The target is a cupin from Pseudomonadota, possibly a single domain of the protein: MNDPTNRTLAPLDTFHLNPAELVVETVRAVEGVVQQGQLSVQVLMVTEELVMLKVWRKKGLIDPSHVHQDHESVATLISGRMRNRIGDEEFVSEAGSVWRHSPGVVHSSEALEDCVQIEVKTPARKTWA

The starting binder is a nanobody (VHH), numbered sequentially along its chain: QVQLVESGGGLVQAGGSLRLSCAASGIISNIDYMGWYRQAPGKERELVAGIGLSRGRTYYADSVKGRFTISRDNAKNTVYLQMNSLKPEDTAVYYCAARLKLQVDFSYWGQGTQVTVSS

Computed backbone of the complex, before any changes:
């Protein structure tokens, strides 16, 4: 049993790995905000500074409006379509679209199709449960 | 099944040094990373230092860089944390932890050893 207060991710020791071997987690909440629909994540790489995630969003998933003050992320959509709201802007992301979530910027999203995205975050800590 | 046993904690004056040890036993072939966490009263447990068991890469939290050194003795399945120039804010229970290959979370934890740094 892991300590439930442990959020720090330790760096991986390898320079390289094959994602097929890695655990996929079903996510109920991100930073305490319950997700509306089906969300799964896979940790692809952890360094001293960064964590890289692969994220699956089932069609209809709503990531409710929220904000974080102490980390930043960048993401790209590999497949699917999703509606993003970041600050006062709203747009539809398609394969190849990129976006960022800066500290203090409110954001939300809705998966319009089944989506796969890659996301990189700093600092390297587990923000989902 | 893996057991981790910590030792080396104690009371020390600021500026002093301590060396913590963590001996791993049991079915240890799938462990790929060992580290030290610490937890002060009322605070979250934080990763202080870690070492990969295949390549030997080390990690240190910014608060301990230059003061703490993690090392290992593969023959004894033991990792050490050398803690120099200790400060009162280093006071905490220190936990050894081990991670299995291809896992993100640590699966095995020791019972902890108290480190107290007096001013």
């Amino acid at each position: 049993m892991n300590d439930p207060t442990n959020r720090t991710l330790a760096p991986l020791d390898t320079f390289h790995l094959n994602p097929a071997e890695l655990v996929v987690e079903t996510v109920r909440a991100v930073e305490g905000v319950v997700q509306q629909g089906q969300l799964s994540v896979q940790v692809l790489m952890v360094t001293e500074e960064l964590v890289m995630l692969k994220v699956w969003r089932k069609k209809g998933l709503i990531d409710p409006s929220h904000v974080h003050q102490d980390h930043e992320s960048v993401a790209t959509l590999i497949s699917g379509r999703m509606r993003n709201r970041i600050g006062d802007e709203e747009f539809v992301s398609e394969a190849g679209s990129v976006w960022r979530h800066s500290p203090g910027v409110v954001h939300s999203s809705e998966a319009l199709e089944d989506c796969v995205q890659i996301e990189v975050k700093t600092p390297a800590r587990k923000t989902w449960a | 099944q893996v057991q981790l046993v910590e030792s080396g904690g104690g009371l020390v004056q600021a500026g002093g040094s301590l060396r913590l040890s963590c001996a791993a036993s049991g079915i240890i072939s799938n462990i790929d990373y060992m580290g030290w966490y610490r937890q002060a009263p009322g605070k979250e447990r934080e990763l202080v230092a870690g070492i990969g068991l295949s390549r030997g890469r080390t990690y240190y939290a910014d608060s301990v860089k230059g003061r703490f050194t993690i090392s290992r003795d593969n023959a004894k399945n033991t990792v050490y944390l050398q803690m120099n120039s200790l400060k009162p804010e280093d006071t905490a229970v220190y936990y050894c932890a081990a991670r299995l290959k291809l896992q993100v979370d640590f699966s095995y934890w020791g019972q902890g050893t108290q480190v107290t740094v007096s001013s």

All structures and binding changes described here are computed predictions, not measurements.

Step 1 makes the edit Val104→Leu in CDR3 of the starting design, which is predicted to stabilize the complex. Both side chains rest against target Val43, and the longer leucine may fill this nonpolar site better. The pose also shifts, so the benefit need not be local: binder Asp105 moves away from the like charge of target Glu25, and binder Arg55 replaces Arg57 against target Phe15. This variant becomes the reference.

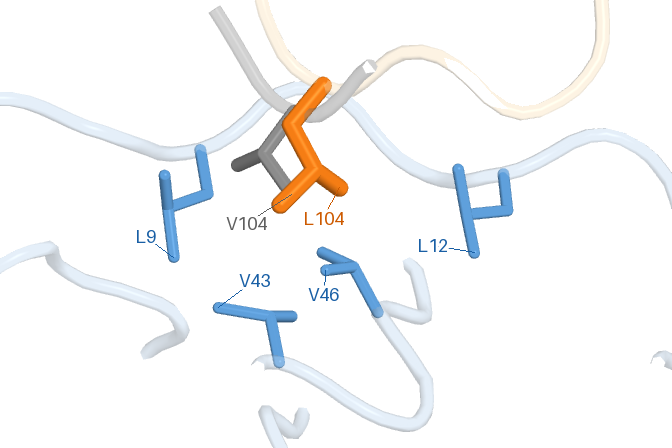
Val104→Leu beside target Leu9, Leu12, Val43 and Val46, with the old side chain in gray, the new one in orange and the target in blue. The close-ups each come from a single predicted structure, whose polar contacts are dashed; a bond that most other predictions lack is treated as absent in the text.

In step 2, Asp105→Gly in CDR3 is predicted to impair binding severely. The aspartate only grazes target Met1 in the reference, yet the glycine variant cannot be placed reliably on the target. So slight a contact does not explain the loss, though glycine may make the loop too flexible. Asp105 stays.

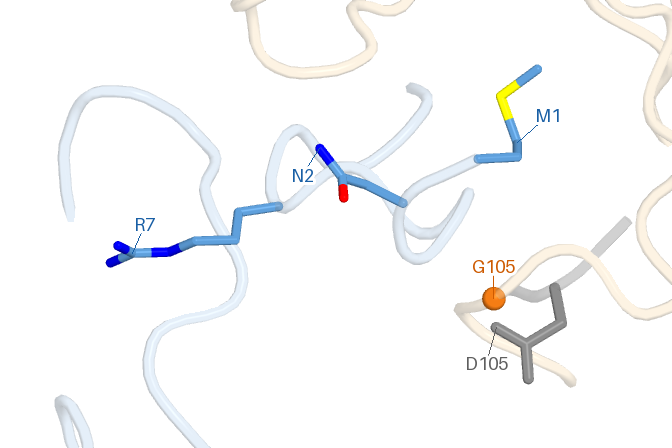
Asp105→Gly with target Met1, Asn2 and Arg7.

Step 3 tests Leu102→Ser, also in CDR3, and is predicted to destabilize the complex greatly. The leucine lies against target Glu21, whereas the serine variant yields no dependable binding arrangement. A small polar side chain probably cannot replace the leucine's nonpolar surface, and the reference is unchanged.

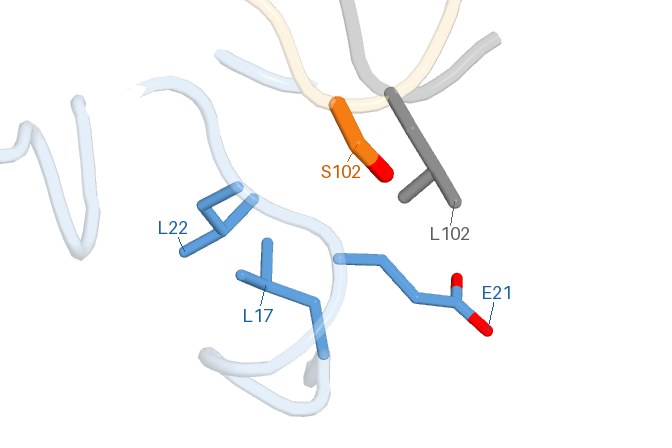
Leu102→Ser with target Leu17, Glu21 and Leu22.

The CDR1 edit Tyr33→Phe, in step 4, is predicted to impair binding sharply. The tyrosine ring covers target Ala10 and Pro11, and without its hydroxyl the binder's position becomes uncertain. The hydroxyl has no evident hydrogen bond to the target, so the contacts leave this result unexplained. The edit is not adopted.

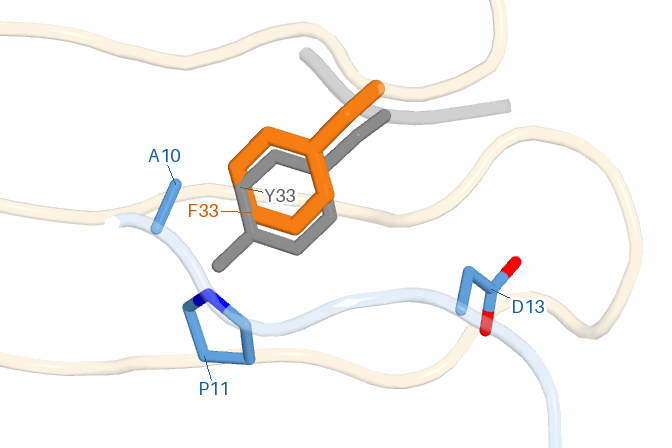
Tyr33→Phe with target Ala10, Pro11 and Asp13.

Step 5 introduces Tyr59→Leu in CDR2, which is predicted to destabilize the complex. Tyrosine spans target Thr8 and Pro11, but leucine reaches only Pro11. Binder Leu47 also loses target Ala10, while binder Asp32 settles against target Asp13. The broad aromatic ring seems to cover this stretch better than a branched aliphatic group, and Tyr59 is retained.

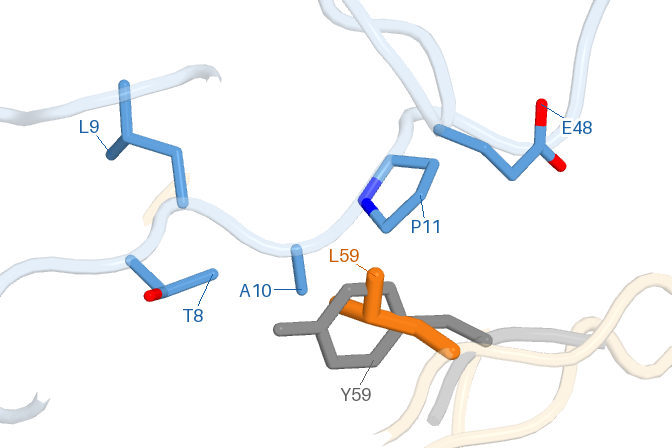
Tyr59→Leu with target Thr8, Leu9, Ala10, Pro11 and Glu48.

With Asp32→Gly in CDR1, step 6 is predicted to impair binding heavily. The aspartate makes only marginal contact with target Asp13, but no credible complex emerges for the variant. Direct contacts offer no explanation, although glycine could again loosen a loop. The reference keeps Asp32.

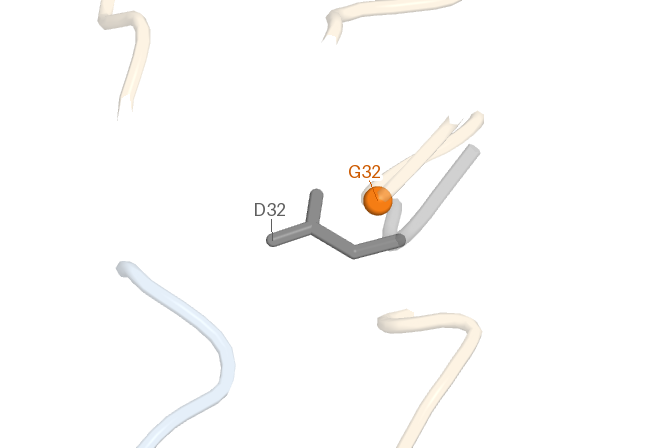
Asp32→Gly, with no target residue near enough to be drawn.

In step 7, the CDR2 edit Arg57→His is predicted to improve binding. Arginine forms a salt bridge with target Glu48. Histidine gives this up, hydrogen-bonds to target Asp13 through both backbone and side chain, and leans on target Phe15. The backbone of binder Gly56 also bonds to Asp13, while binder Arg99 loses target Leu12. A compact polar ring appears to suit the Asp13–Phe15 segment well enough to outweigh the lost ion pair. His57 joins Leu104 in the reference.

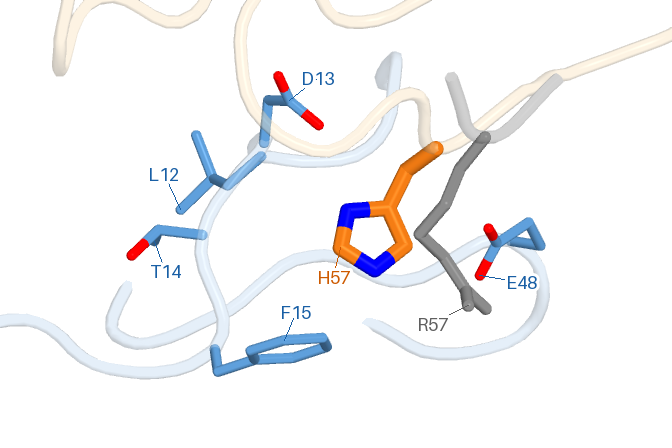
Arg57→His with target Leu12, Asp13, Thr14, Phe15 and Glu48.

Step 8, Arg99→Gln in CDR3, is predicted to leave binding essentially unchanged. Arginine hydrogen-bonds to the backbone of target Ala10 and Pro11, whereas glutamine lies against these residues and Leu12. In the shifted pose, binder Asp32 engages target Leu12 and Asp13, but binder Tyr33 and Leu47 lose target Ala10 and binder Gly56 loses its bond to Asp13. The gains and losses seem to cancel, and Arg99 stays.

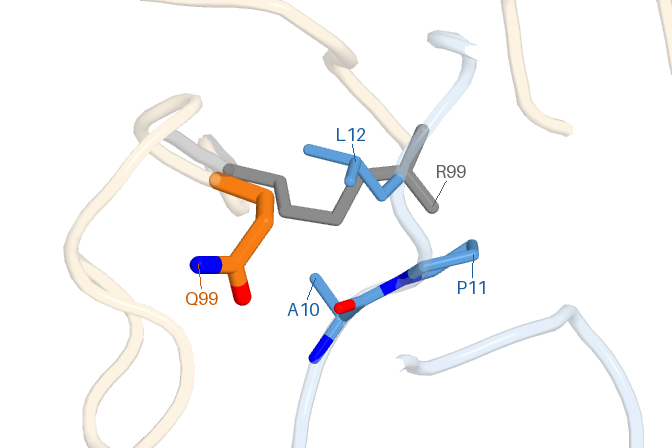
Arg99→Gln with target Ala10, Pro11 and Leu12, the old binder superimposed on the new pose.

Ser107→Met, the CDR3 edit of step 9, is predicted to stabilize the complex. Serine has no consistent contact with the target, while methionine lightly brushes target Asn2, Thr8 and Ala10. The pose shifts so that binder Tyr37 meets target Thr8, binder Arg99 meets Ala10, and binder Tyr59 trades Thr8 for Glu48. Binder Tyr33 loses target Pro11, and binder Leu47 loses Ala10. The long, flexible side chain may help mainly by reseating the binder along the target's N-terminal loop. Met107 is carried forward.

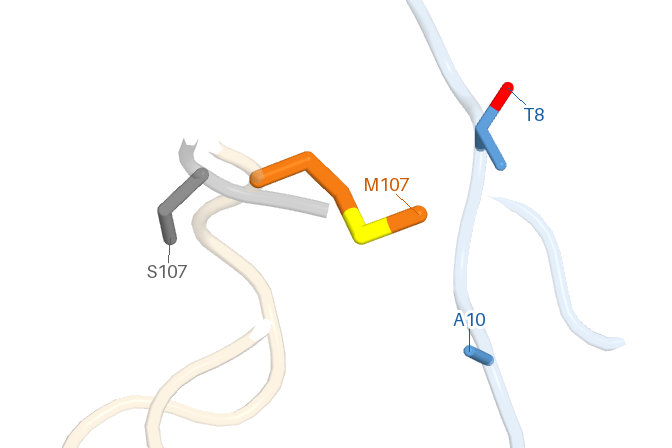
Ser107→Met with target Thr8 and Ala10, the old binder superimposed on the new pose.

Step 10 makes Gly52→Lys in CDR2 and is predicted to destabilize the complex markedly. Glycine scarcely reaches target Asp13, whereas lysine presses against it and forms a salt bridge. However, binder Ser54 and Arg55 lose their backbone hydrogen bonds to that aspartate. The lysine probably crowds out the loop's existing grip, and new CDR3 contacts with target Leu12, Leu22 and Lys126 do not compensate. The edit is dropped.

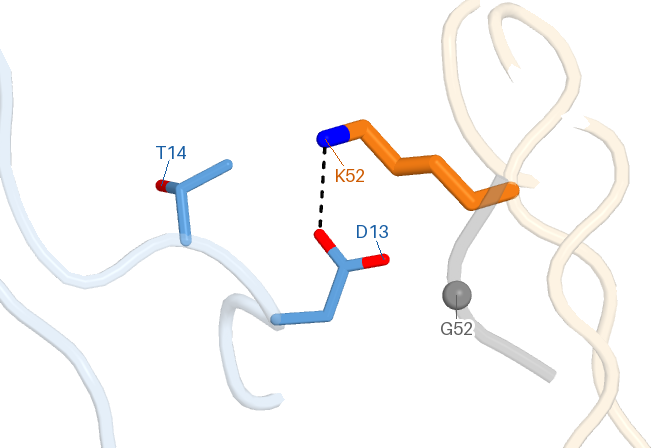
Gly52→Lys with target Asp13 and Thr14.

In step 11, Tyr59→Ser is predicted to impair binding. The binder's tyrosine now rests on target Pro11 and Glu48, and serine keeps steady contact with neither. Binder His57 also loses its side-chain hydrogen bond to target Asp13. Together with step 5, this suggests that the position needs the reach and flat face of a ring. Tyr59 remains.

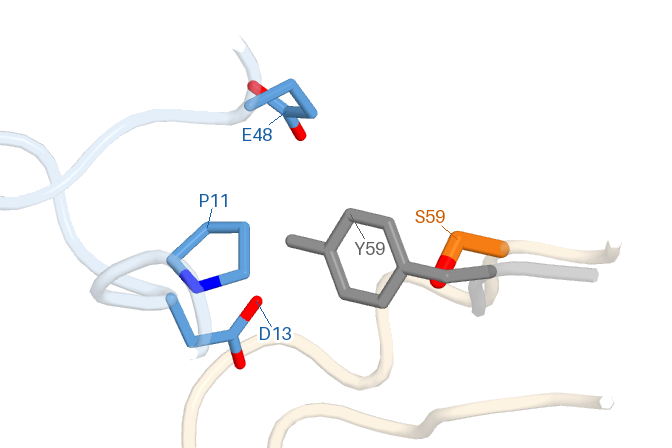
Tyr59→Ser with target Pro11, Asp13 and Glu48.

Step 12 tries Gly52→Arg, which is predicted to impair binding drastically. The glycine sits at the edge of target Asp13, and with arginine in its place no reliable pose is found. As with lysine, a complementary charge apparently cannot pay for the added bulk. The reference stands.

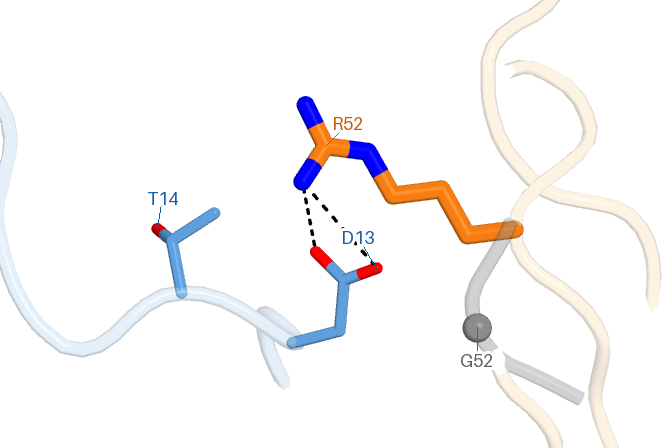
Gly52→Arg with target Asp13 and Thr14.

For step 13, Arg99→Phe is predicted to destabilize the complex severely. Arginine touches target Ala10 and bonds to the backbone of Ala10 and Pro11, while the phenylalanine variant has no well-defined placement. Glutamine is tolerated without those bonds, so their loss alone is an unlikely cause. A rigid, bulky ring may fit poorly where a flexible polar chain can adapt. Arg99 is kept.

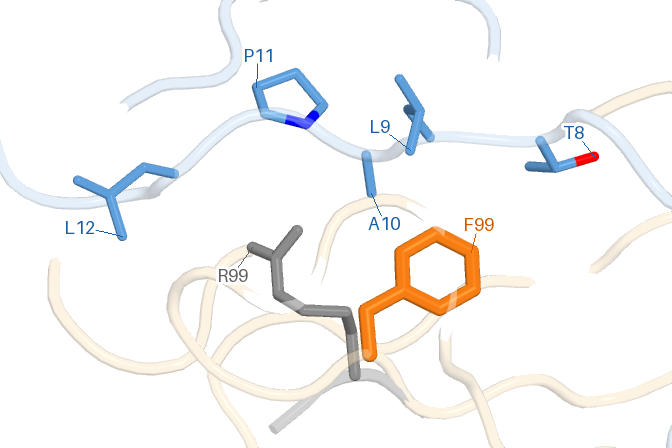
Arg99→Phe with target Thr8, Leu9, Ala10, Pro11 and Leu12, the variant superimposed on the earlier design's pose.

Step 14 repeats Tyr33→Phe on the current reference, where it is predicted to improve binding. Tyrosine here contacts only target Ala10, while phenylalanine covers both Ala10 and Pro11, a good match for these nonpolar residues. Binder Glu44, in the framework, gains a salt bridge with target Arg7 but approaches the like charge of Asp70. Binder Tyr59 reaches target Asp13, to which binder Ser54 and His57 each lose a hydrogen bond. The contrast with step 4 suggests that the edit depends on His57, Met107 or both, and no variant separates the two. Phe33 enters the reference.

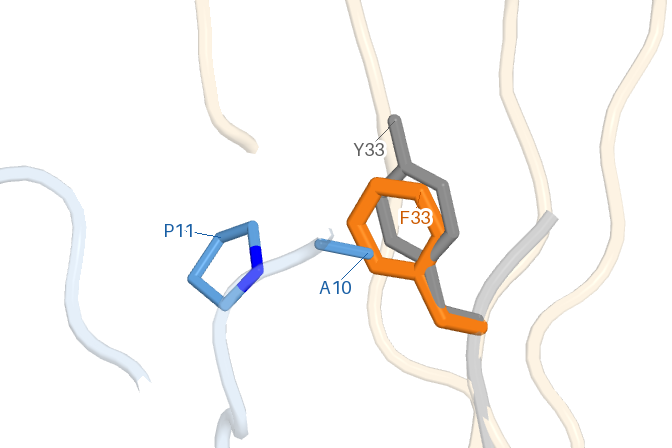
Tyr33→Phe with target Ala10 and Pro11.

In step 15, Phe106→Ile in CDR3 is predicted to impair binding strongly. Phenylalanine only skims target Asn2, and isoleucine only skims target Lys126. Elsewhere, the salt bridge from binder Glu44 to target Arg7 disappears, binder Tyr59 leaves target Asp13 and binder Trp109 leaves target Met1, although binder Ser54 regains its bond to Asp13. These scattered losses suggest that the ring supports the binder's own shape. The edit is discarded.

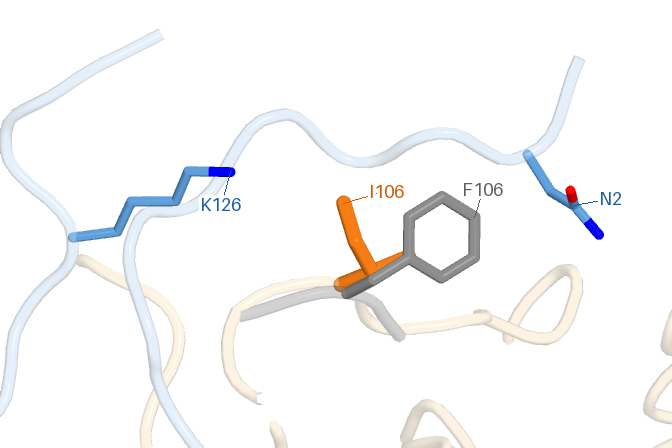
Phe106→Ile with target Asn2 and Lys126.

Step 16 introduces Gly52→Ser, which is predicted to destabilize the complex. Unlike glycine, serine sits firmly against target Asp13 and hydrogen-bonds to it, and binder Ser54 and His57 also gain bonds to that residue. Meanwhile, binder Tyr59 loses Asp13 and binder Leu104 loses target Met45. The penalty is milder than with lysine or arginine, consistent with a tight site where even a small side chain disturbs packing. Gly52 stays.

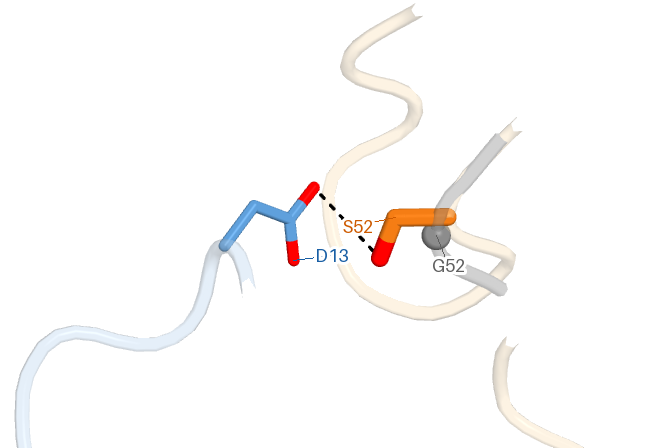
Gly52→Ser with target Asp13.

Leu104→Phe, in step 17, is predicted to impair binding substantially. Leucine lies on the target strand at Val43, Met45 and Val46. Phenylalanine keeps both valines, loses Met45 and extends to target Leu12, Leu17 and Leu22. However, binder Leu102 loses its backbone hydrogen bond with target Val23, and binder Gln103 also leaves Val23. The larger ring probably gains its nonpolar contacts by displacing the adjacent part of CDR3. Leu104 is retained.

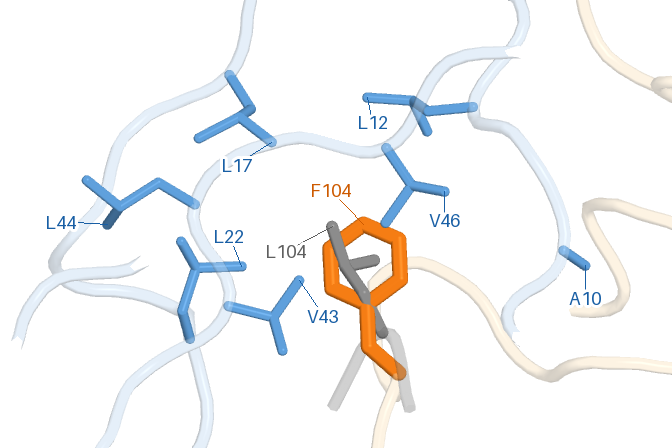
Leu104→Phe with target Ala10, Leu12, Leu17, Leu22, Val43, Leu44 and Val46.

The best design overall is that of step 14, which carries Tyr33→Phe/Arg57→His/Val104→Leu/Ser107→Met. It has a confidently modelled interface and is predicted to bind far better than the starting design.

Its sequence is: QVQLVESGGGLVQAGGSLRLSCAASGIISNIDFMGWYRQAPGKERELVAGIGLSRGHTYYADSVKGRFTISRDNAKNTVYLQMNSLKPEDTAVYYCAARLKLQLDFMYWGQGTQVTVSS

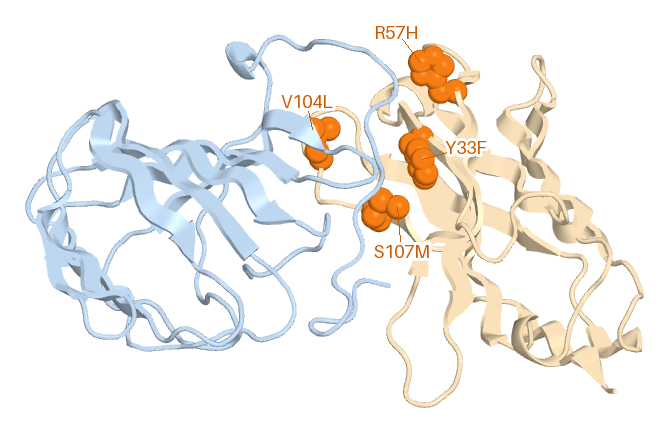
The whole final complex, with the target in pale blue, the binder in pale orange and the side chains that differ from the start as orange spheres.

The predictions favor a binder that follows the target's N-terminal loop from Thr8 to Phe15. Target Ala10 and Pro11 are best served by aromatic rings at binder positions 33 and 59, a flexible polar side chain at 99 and methionine at 107. Phenylalanine at 33 is favored only in the background containing His57 and Met107. Around target Asp13 and Phe15, the preferred arrangement is backbone hydrogen bonding from CDR2, with histidine at binder position 57 and glycine at 52.

The target's Val43–Val46 strand favors a medium-sized aliphatic residue at binder position 104, with leucine preferred to valine and phenylalanine. Beside it, the backbone of binder Leu102 pairs with target Val23. Salt bridges complete the modelled interface, from binder Asp105 to target Lys126 and from binder Glu44 to target Arg7 and Arg125, although Glu44 itself is never varied.

The predictions disfavor adding a side chain at binder position 52, placing phenylalanine at 99 or 104, and shrinking Tyr59 or Leu102. They also disfavor the replacements tried at binder Asp32, Asp105 and Phe106, even though each has little target contact when tested. An added salt bridge or a wider nonpolar contact is not expected to help if it displaces the backbone hydrogen bonds nearby.